Q: The target is an RNA polymerase sigma-70 region 2 domain-containing protein from Actinomycetota.

Target sequence: MAPSRDDRFNDLVRQLSPAIGGYLGRRLYPLTRADLDDLVEETLTILWRRLDDVPVDAALPWALGVARNVLRNAHRAHHRRHHYEGELRTRGAEASAEEHVIADEGVRDALARLSDDDREILLLHAWDGLNADALGRTLLISPNAAAVRLSRAQAKFKELFNEVVVP

Starting binder: SERRAWEDELLLSLLRGPNPKDPYAQLIAMVAFIADPRLSGEDREHFARKAREISEAVKRGAPEEEIRRMMEEVKGEAREVVARLRAQ

Computed backbone of the complex, before any changes:
Amino acid sequence: MAPSRDDRFNDLVRQLSPAIGGYLGRRLYPLTRADLDDLVEETLTILWRRLDDVPVDAALPWALGVARNVLRNAHRAHHRRHHYEGELRTRGAEASAEEHVIADEGVRDALARLSDDDREILLLHAWDGLNADALGRTLLISPNAAAVRLSRAQAKFKELFNEVVVP
Amino acid sequence: SERRAWEDELLLSLLRGPNPKDPYAQLIAMVAFIADPRLSGEDREHFARKAREISEAVKRGAPEEEIRRMMEEVKGEAREVVARLRAQ
Repeated sequence: MAPSRDDRFNDLVRQLSPAIGGYLGRRLYPLTRADLDDLVEETLTILWRRLDDVPVDAALPWALGVARNVLRNAHRAHHRRHHYEGELRTRGAEASAEEHVIADEGVRDALARLSDDDREILLLHAWDGLNADALGRTLLISPNAAAVRLSRAQAKFKELFNEVVVP
Repeated sequence: SERRAWEDELLLSLLRGPNPKDPYAQLIAMVAFIADPRLSGEDREHFARKAREISEAVKRGAPEEEIRRMMEEVKGEAREVVARLRAQ
């Protein structure tokens, strides 16, 4: 008996929900826990609607690509609602959720000084466990391009990390 | 529930990181763990101090074995904290 569409969806939800929740939860600030539940639900709704588009052997990086878009939209909407007069920032210069962490100042400062693109690919690798192939699928670039960009981001982080101690 | 499942994944990211031998990746993973809003202030300060100690050892070029030992200690402590959070 071939599995039904509902069976496929339920299996994927069980498989993917922890990683979707982890991705969103680690990047949630300044959104709230109530927002997190909404973001997970929105991501899973898109998974259901596009179930036929989900790659058999790459469901996780595909789903994280969806979660990434859902989160970016939510962050943009939040910033519009809470826009401060006179504050003009490019997306690359805006404070990230990671910058609000009480952690080693060297690590925090290095992450904050990365470009948005370098920081994103580095964190998808370090926090979400994606290798170059998976990164390529999530970011919609080739595995080789993902590997090059990850290597560049890692090198830039090491450079910034080793500079942070000011004499 | 779905919420509980992702909370487990969030708390375990440090414990099962993709590059356990890469100290830069481990330090980056600690940022996510330390940021978890369920940590008490005392736990957060403790892990922040541990991250600083490891950062200084990396910057000084400490032997790989010393850094690995420091990371294993942190992971052991993190497992205890995660166990307490799940019991709540």

A: Every structure and binding effect here is computed, not measured.

Q: Does p.Ile28Val in the binder improve or worsen binding?

A: It greatly worsens predicted binding. Ile28, in helix 2, packs against the target's Leu122, Ala126, Trp127 and Phe157, with a backbone hydrogen bond to Trp127. Valine keeps only Ala126 and Phe157, and the binder shifts. The shorter side chain probably underfills this hydrophobic patch.

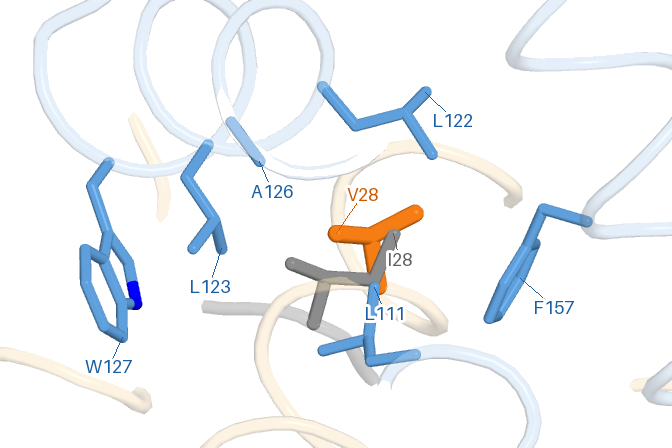
Close-up of p.Ile28Val near Leu122, Ala126, Trp127 and Phe157, with the old side chain gray, the new one orange and target residues blue. These views use one predicted model apiece and draw its polar contacts as dashes; some don't hold up in repeat predictions, and the text doesn't count them.

Q: What is p.Leu27Arg/p.Ile34Ser likely to do?

A: Likely diminish binding sharply, with no reliable pose emerging. In helix 2, Leu27 lies against the target's Val107 and Phe161, while Ile34 grazes its Ala103. Charge may suit that nonpolar surface poorly, but either replacement could be responsible.

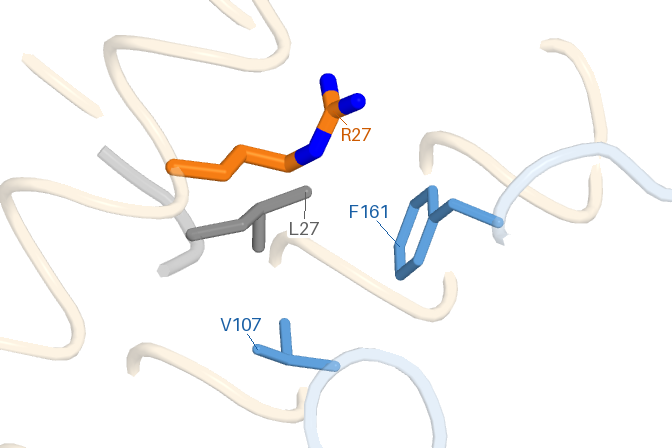
p.Leu27Arg beside the target's Val107 and Phe161.

Q: Suppose p.Tyr24Lys/p.Ala29Val were introduced. What would happen?

A: Binding would probably weaken greatly, and the pose becomes uncertain. Helix 2 loses the Tyr24 ring, which rests on the target's Phe157, Lys158 and Phe161, and gains bulk where Ala29 skims its Ala126 and Trp127. Either change could matter.

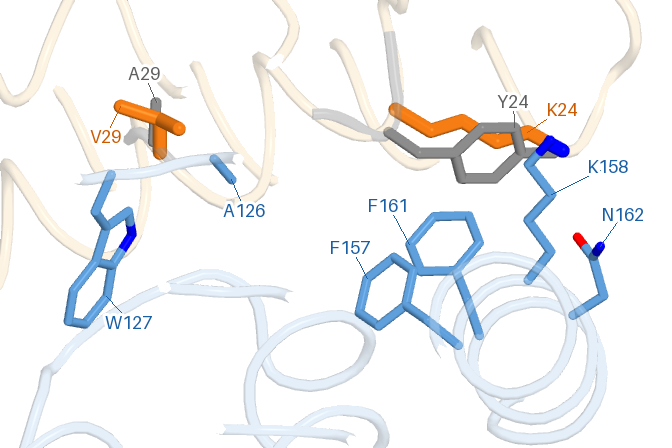
p.Tyr24Lys/p.Ala29Val on the earlier pose, near the target's Trp127, Phe157 and Phe161.

Q: Good or bad for binding: p.Glu9Met/p.Arg52Ile?

A: Very bad, by prediction. Methionine in helix 1 meets the target's Pro18 as glutamate does, and isoleucine in helix 3 brushes its Asp104 as arginine does. The binder shifts, but these contacts don't explain the loss.

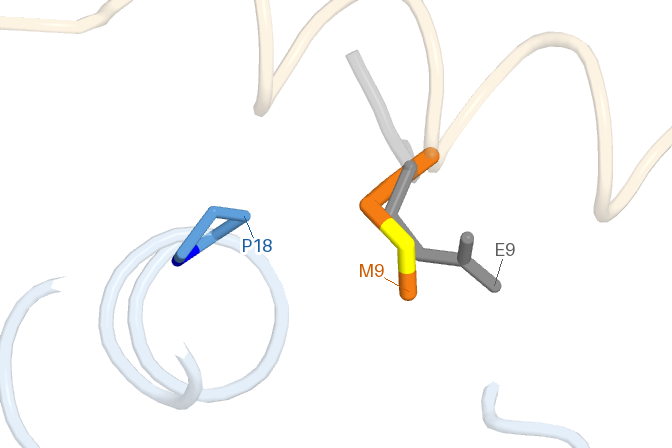
p.Glu9Met by the target's Pro18, with the old binder laid onto the new pose.

Q: Your verdict on p.Glu9His: tighter, looser or the same?

A: Tighter, in the model. Glu9 touches the target's Pro18, whereas histidine settles against its Gly22. Glycine's lack of a side chain may let the ring approach the target helix, though that is tentative. This variant becomes the running best.

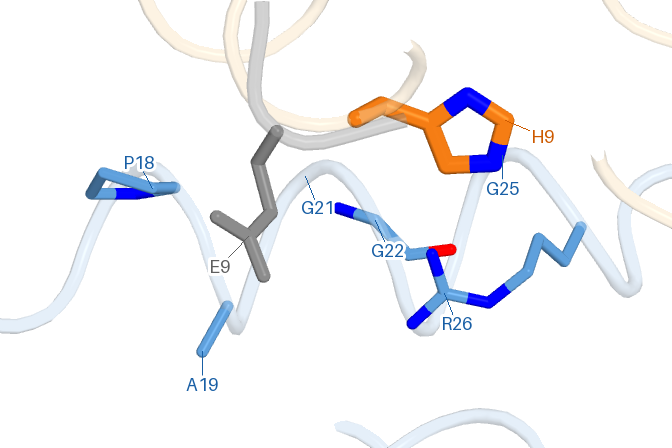
p.Glu9His near the target's Pro18 and Gly22.

Q: Does adding p.Trp6Arg/p.Pro18Lys improve or worsen binding?

A: It improves predicted binding. In helix 1, Trp6 hardly reaches the target's Arg33 and Asp37, while arginine packs on its Ser17 and Pro18. The binder's loop residue Pro18 lies against the target's His125, Ala126 and Gly129; lysine retains Ala126 and hydrogen-bonds to its backbone.

The pose shifts, bringing the binder's Leu10 onto the target's Pro18 and Leu14 onto the target's Trp127. Neither replacement can be credited alone, and both join His9 in the running best.

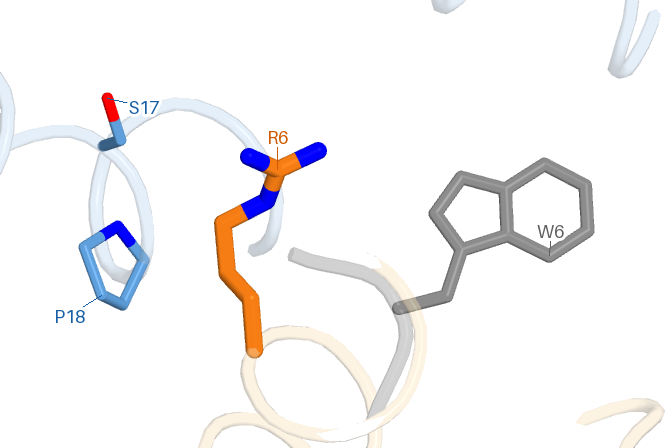
p.Trp6Arg by the target's Ser17 and Pro18, with the old binder laid onto the new pose.

Q: What is p.Leu27Ala likely to do?

A: Likely diminish binding greatly. Leucine spans the target's Val107 and Phe161, but alanine scarcely reaches Val107. The binder's helix 1 also loses packing on the target's Pro18 and Trp127, suggesting that Leu27 steadies the wider interface.

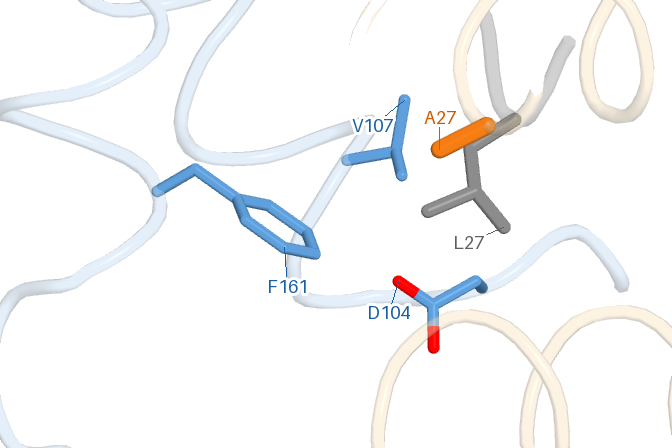
p.Leu27Ala near the target's Val107 and Phe161.

Q: Suppose p.Ala48Ile were introduced?

A: Binding would probably weaken a lot. Ala48, in helix 3, just brushes the target's Ala103. Isoleucine packs against it, but the binder's Arg52 loses the target's Asp104, and its Leu10 and Leu14 lose packing too. The extra bulk may unseat other contacts.

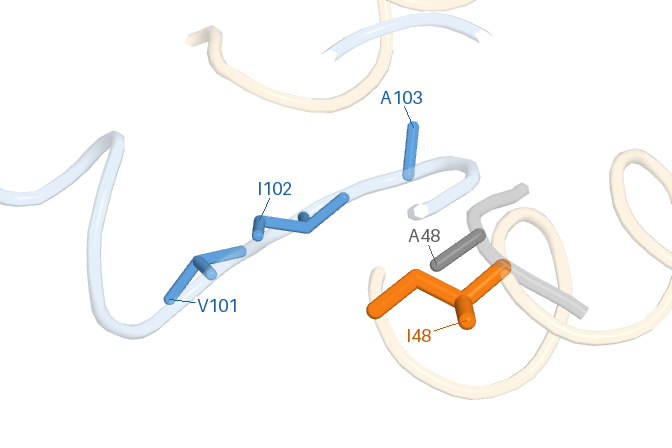
p.Ala48Ile beside the target's Val101, Ile102 and Ala103.

Q: Good or bad: p.Pro20Arg/p.Ala48Arg?

A: Predicted to be very bad, without a dependable pose. The binder's loop residue Pro20 has no lasting target contact, though its rigidity may shape the loop. Arginine at 48 could also crowd the target's Ala103. The effects can't be separated.

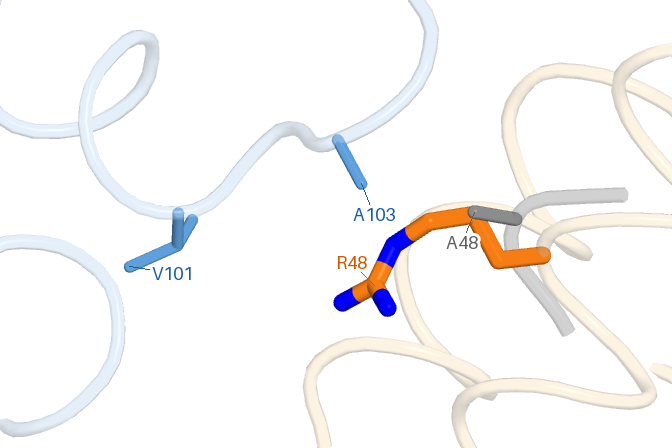
p.Ala48Arg near the target's Val101 and Ala103.

Q: And p.Leu27Glu/p.Arg44Lys: tighter, looser or the same?

A: Much looser in the model, which finds no convincing placement. Glutamate would bring charge against the target's nonpolar Val107 and Phe161. Lysine keeps Arg44's charge in helix 3, but might disturb its packing on the target's Val101.

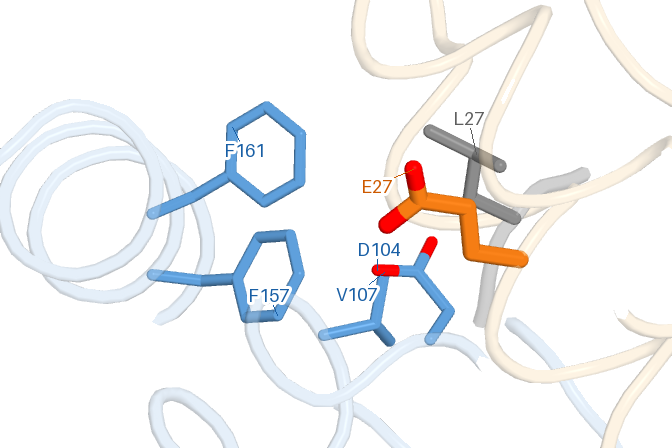
p.Leu27Glu on the earlier pose, near the target's Val107 and Phe161.

Q: Does p.Arg6Lys/p.Leu14Phe improve or worsen binding?

A: It worsens predicted binding. Lysine trades the target's Ser17 and Pro18 for its Gly21 and a salt bridge with Asp37. Leu14, in helix 1, packs on the target's Arg26 and Trp127, while phenylalanine finds no stable partner. The binder's Lys18 also loses its hydrogen bond. The new salt bridge apparently doesn't compensate.

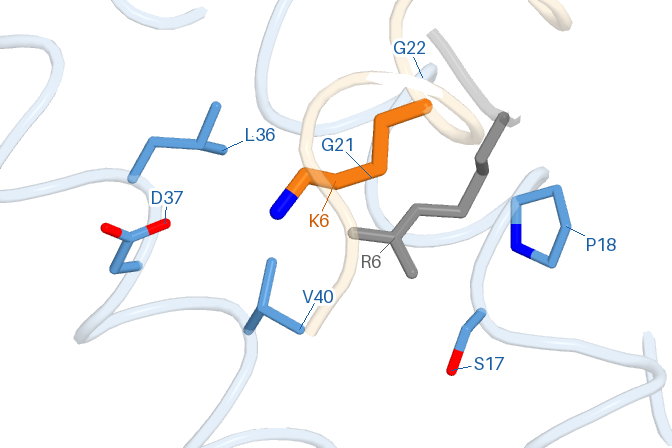
p.Arg6Lys near the target's Pro18, Gly21 and Asp37, with the old binder laid onto the new pose.

Q: What is p.Arg3Glu/p.Ser55Tyr likely to do?

A: Likely diminish binding severely, leaving the pose unresolved. Arg3, in helix 1, grazes the target's Asp37, which could repel glutamate. Ser55, in helix 3, sits against the target's Phe161, where tyrosine may not fit. Either could account for it.

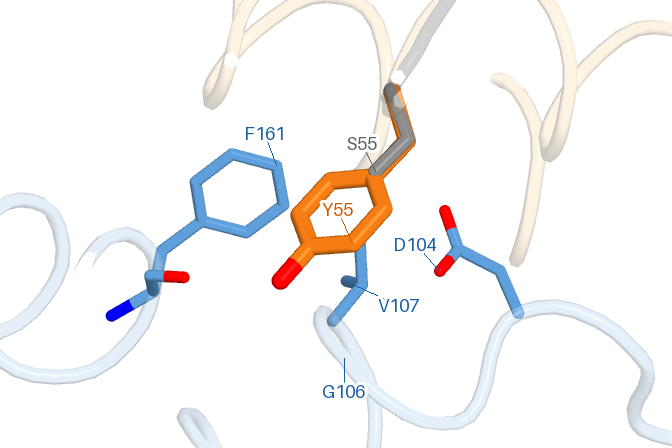
p.Ser55Tyr on the earlier pose, near the target's Asp104 and Phe161.

Q: Suppose p.Ala32Met were introduced?

A: Binding would probably fall steeply. Both residues contact the target's Arg26 and Trp127 from helix 2, but with methionine the binder shifts and its Arg6, Leu10 and Leu14 lose packing. Alanine seems to fill the available room.

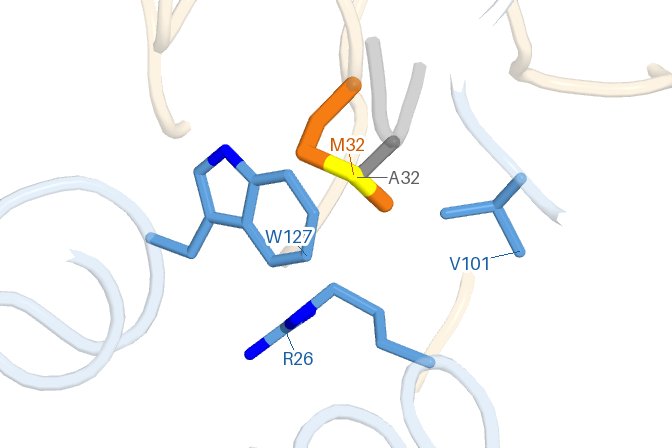
p.Ala32Met beside the target's Arg26 and Trp127.

Q: Good or bad: p.Leu10Val/p.Lys59Phe?

A: Very bad by prediction, with no trustworthy pose. Valine shortens the binder side chain that meets the target's Pro18. Phenylalanine replaces a flexible helix 3 lysine lying on the target's Phe161. Lost reach or an awkward ring could each contribute.

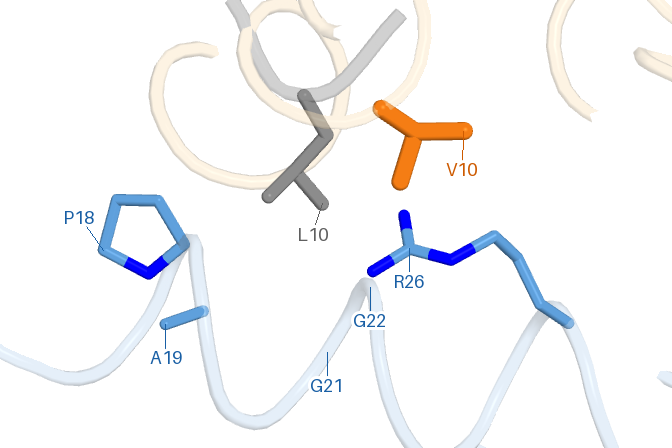
p.Leu10Val on the earlier pose, near the target's Pro18 and Gly22.

Q: Your verdict on p.Arg44Tyr?

A: Far looser, as modelled, and the placement is uncertain. The binder's Arg44 packs on the target's Val101. A rigid ring may be unable to mimic that long, flexible side chain.

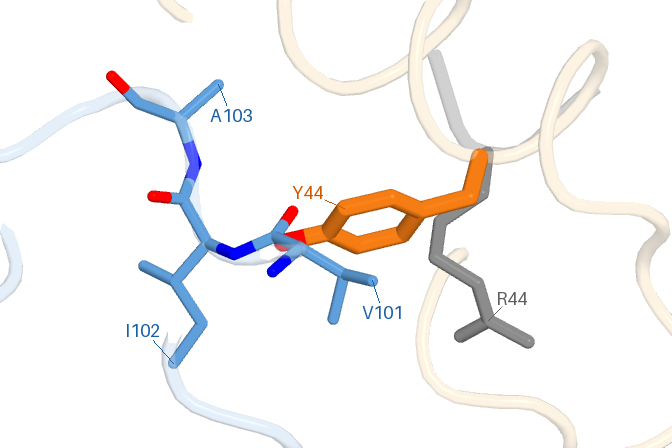
p.Arg44Tyr on the earlier pose, near the target's Val101.

Q: Does p.Ala29Tyr improve or worsen binding?

A: It greatly worsens predicted binding, and no clear pose remains. The binder's Ala29 only skims the target's Ala126 and Trp127, but light contact need not mean spare room. Tyrosine is probably too large.

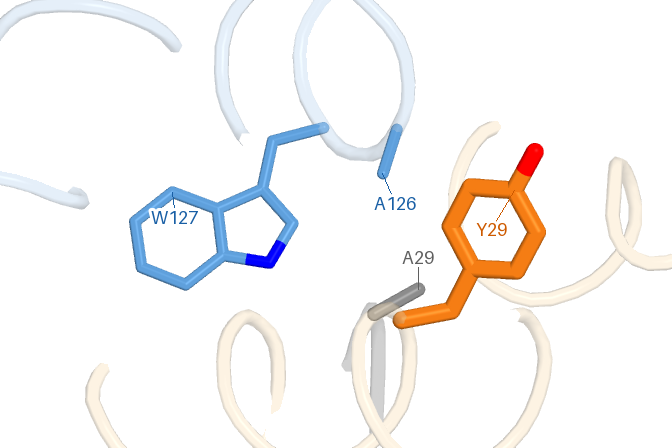
p.Ala29Tyr beside the target's Ala126 and Trp127.

Q: What is p.Leu27Phe likely to do?

A: Likely diminish binding sharply, with no credible pose. Phenylalanine keeps the hydrophobic character facing the target's Val107 and Phe161. Since alanine also fares poorly, this site seems to need leucine's size and shape.

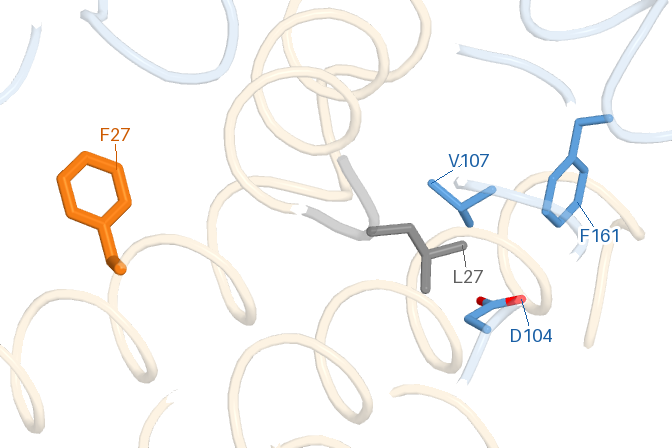
p.Leu27Phe on the earlier pose, near the target's Val107 and Phe161.

Q: Suppose p.His9Asp were introduced?

A: Probably little change in binding. In the current pose, neither residue contacts the target consistently, although the binder's Ile28 loses the target's Leu111. Position 9 now appears tolerant, even of negative charge. The running best keeps histidine.

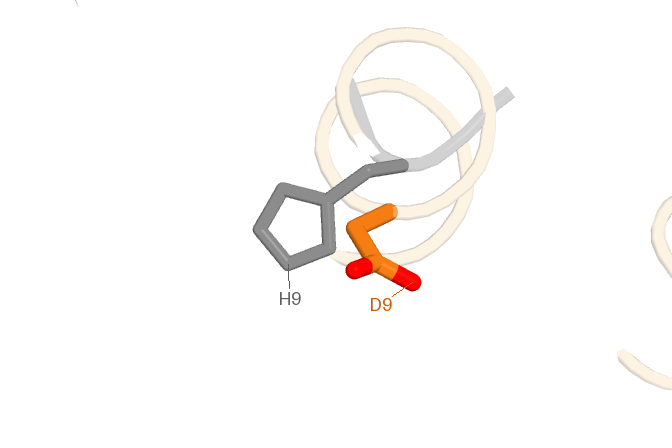
p.His9Asp, with the old binder laid onto the new pose and no target residue close enough to draw.

Q: Which design is best overall?

A: The one carrying p.Trp6Arg/p.Glu9His/p.Pro18Lys, which has a confidently modelled interface and is predicted to bind better than the starting binder.

Final sequence: SERRAREDHLLLSLLRGKNPKDPYAQLIAMVAFIADPRLSGEDREHFARKAREISEAVKRGAPEEEIRRMMEEVKGEAREVVARLRAQ

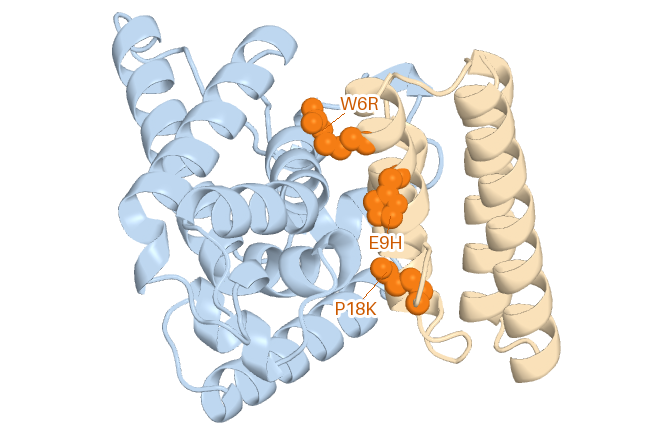
The final complex, with the target pale blue, the binder pale orange and the changed side chains as orange spheres.

Q: What does this target want from a binder?

A: The predictions favor a closely fitted hydrophobic helix 2: Leu27 against the target's Val107 and Phe161, and Ile28 against its Leu111, Leu122, Ala126 and Phe157. The binder's aromatic Tyr24 adjoins them, though it is never varied alone. Small alanines are preferred at binder positions 29 and 32, by the target's Trp127, and at 48, by its Ala103.

Around this core, the predictions favor the binder's long, flexible Arg44 on the target's Val101, and Arg6 paired with Lys18, in a pose that lets Leu10 and Leu14 pack. They argue against shrinking binder positions 27 or 28, putting a ring at 27 or 44, enlarging those alanines and, less certainly, placing charge at 27.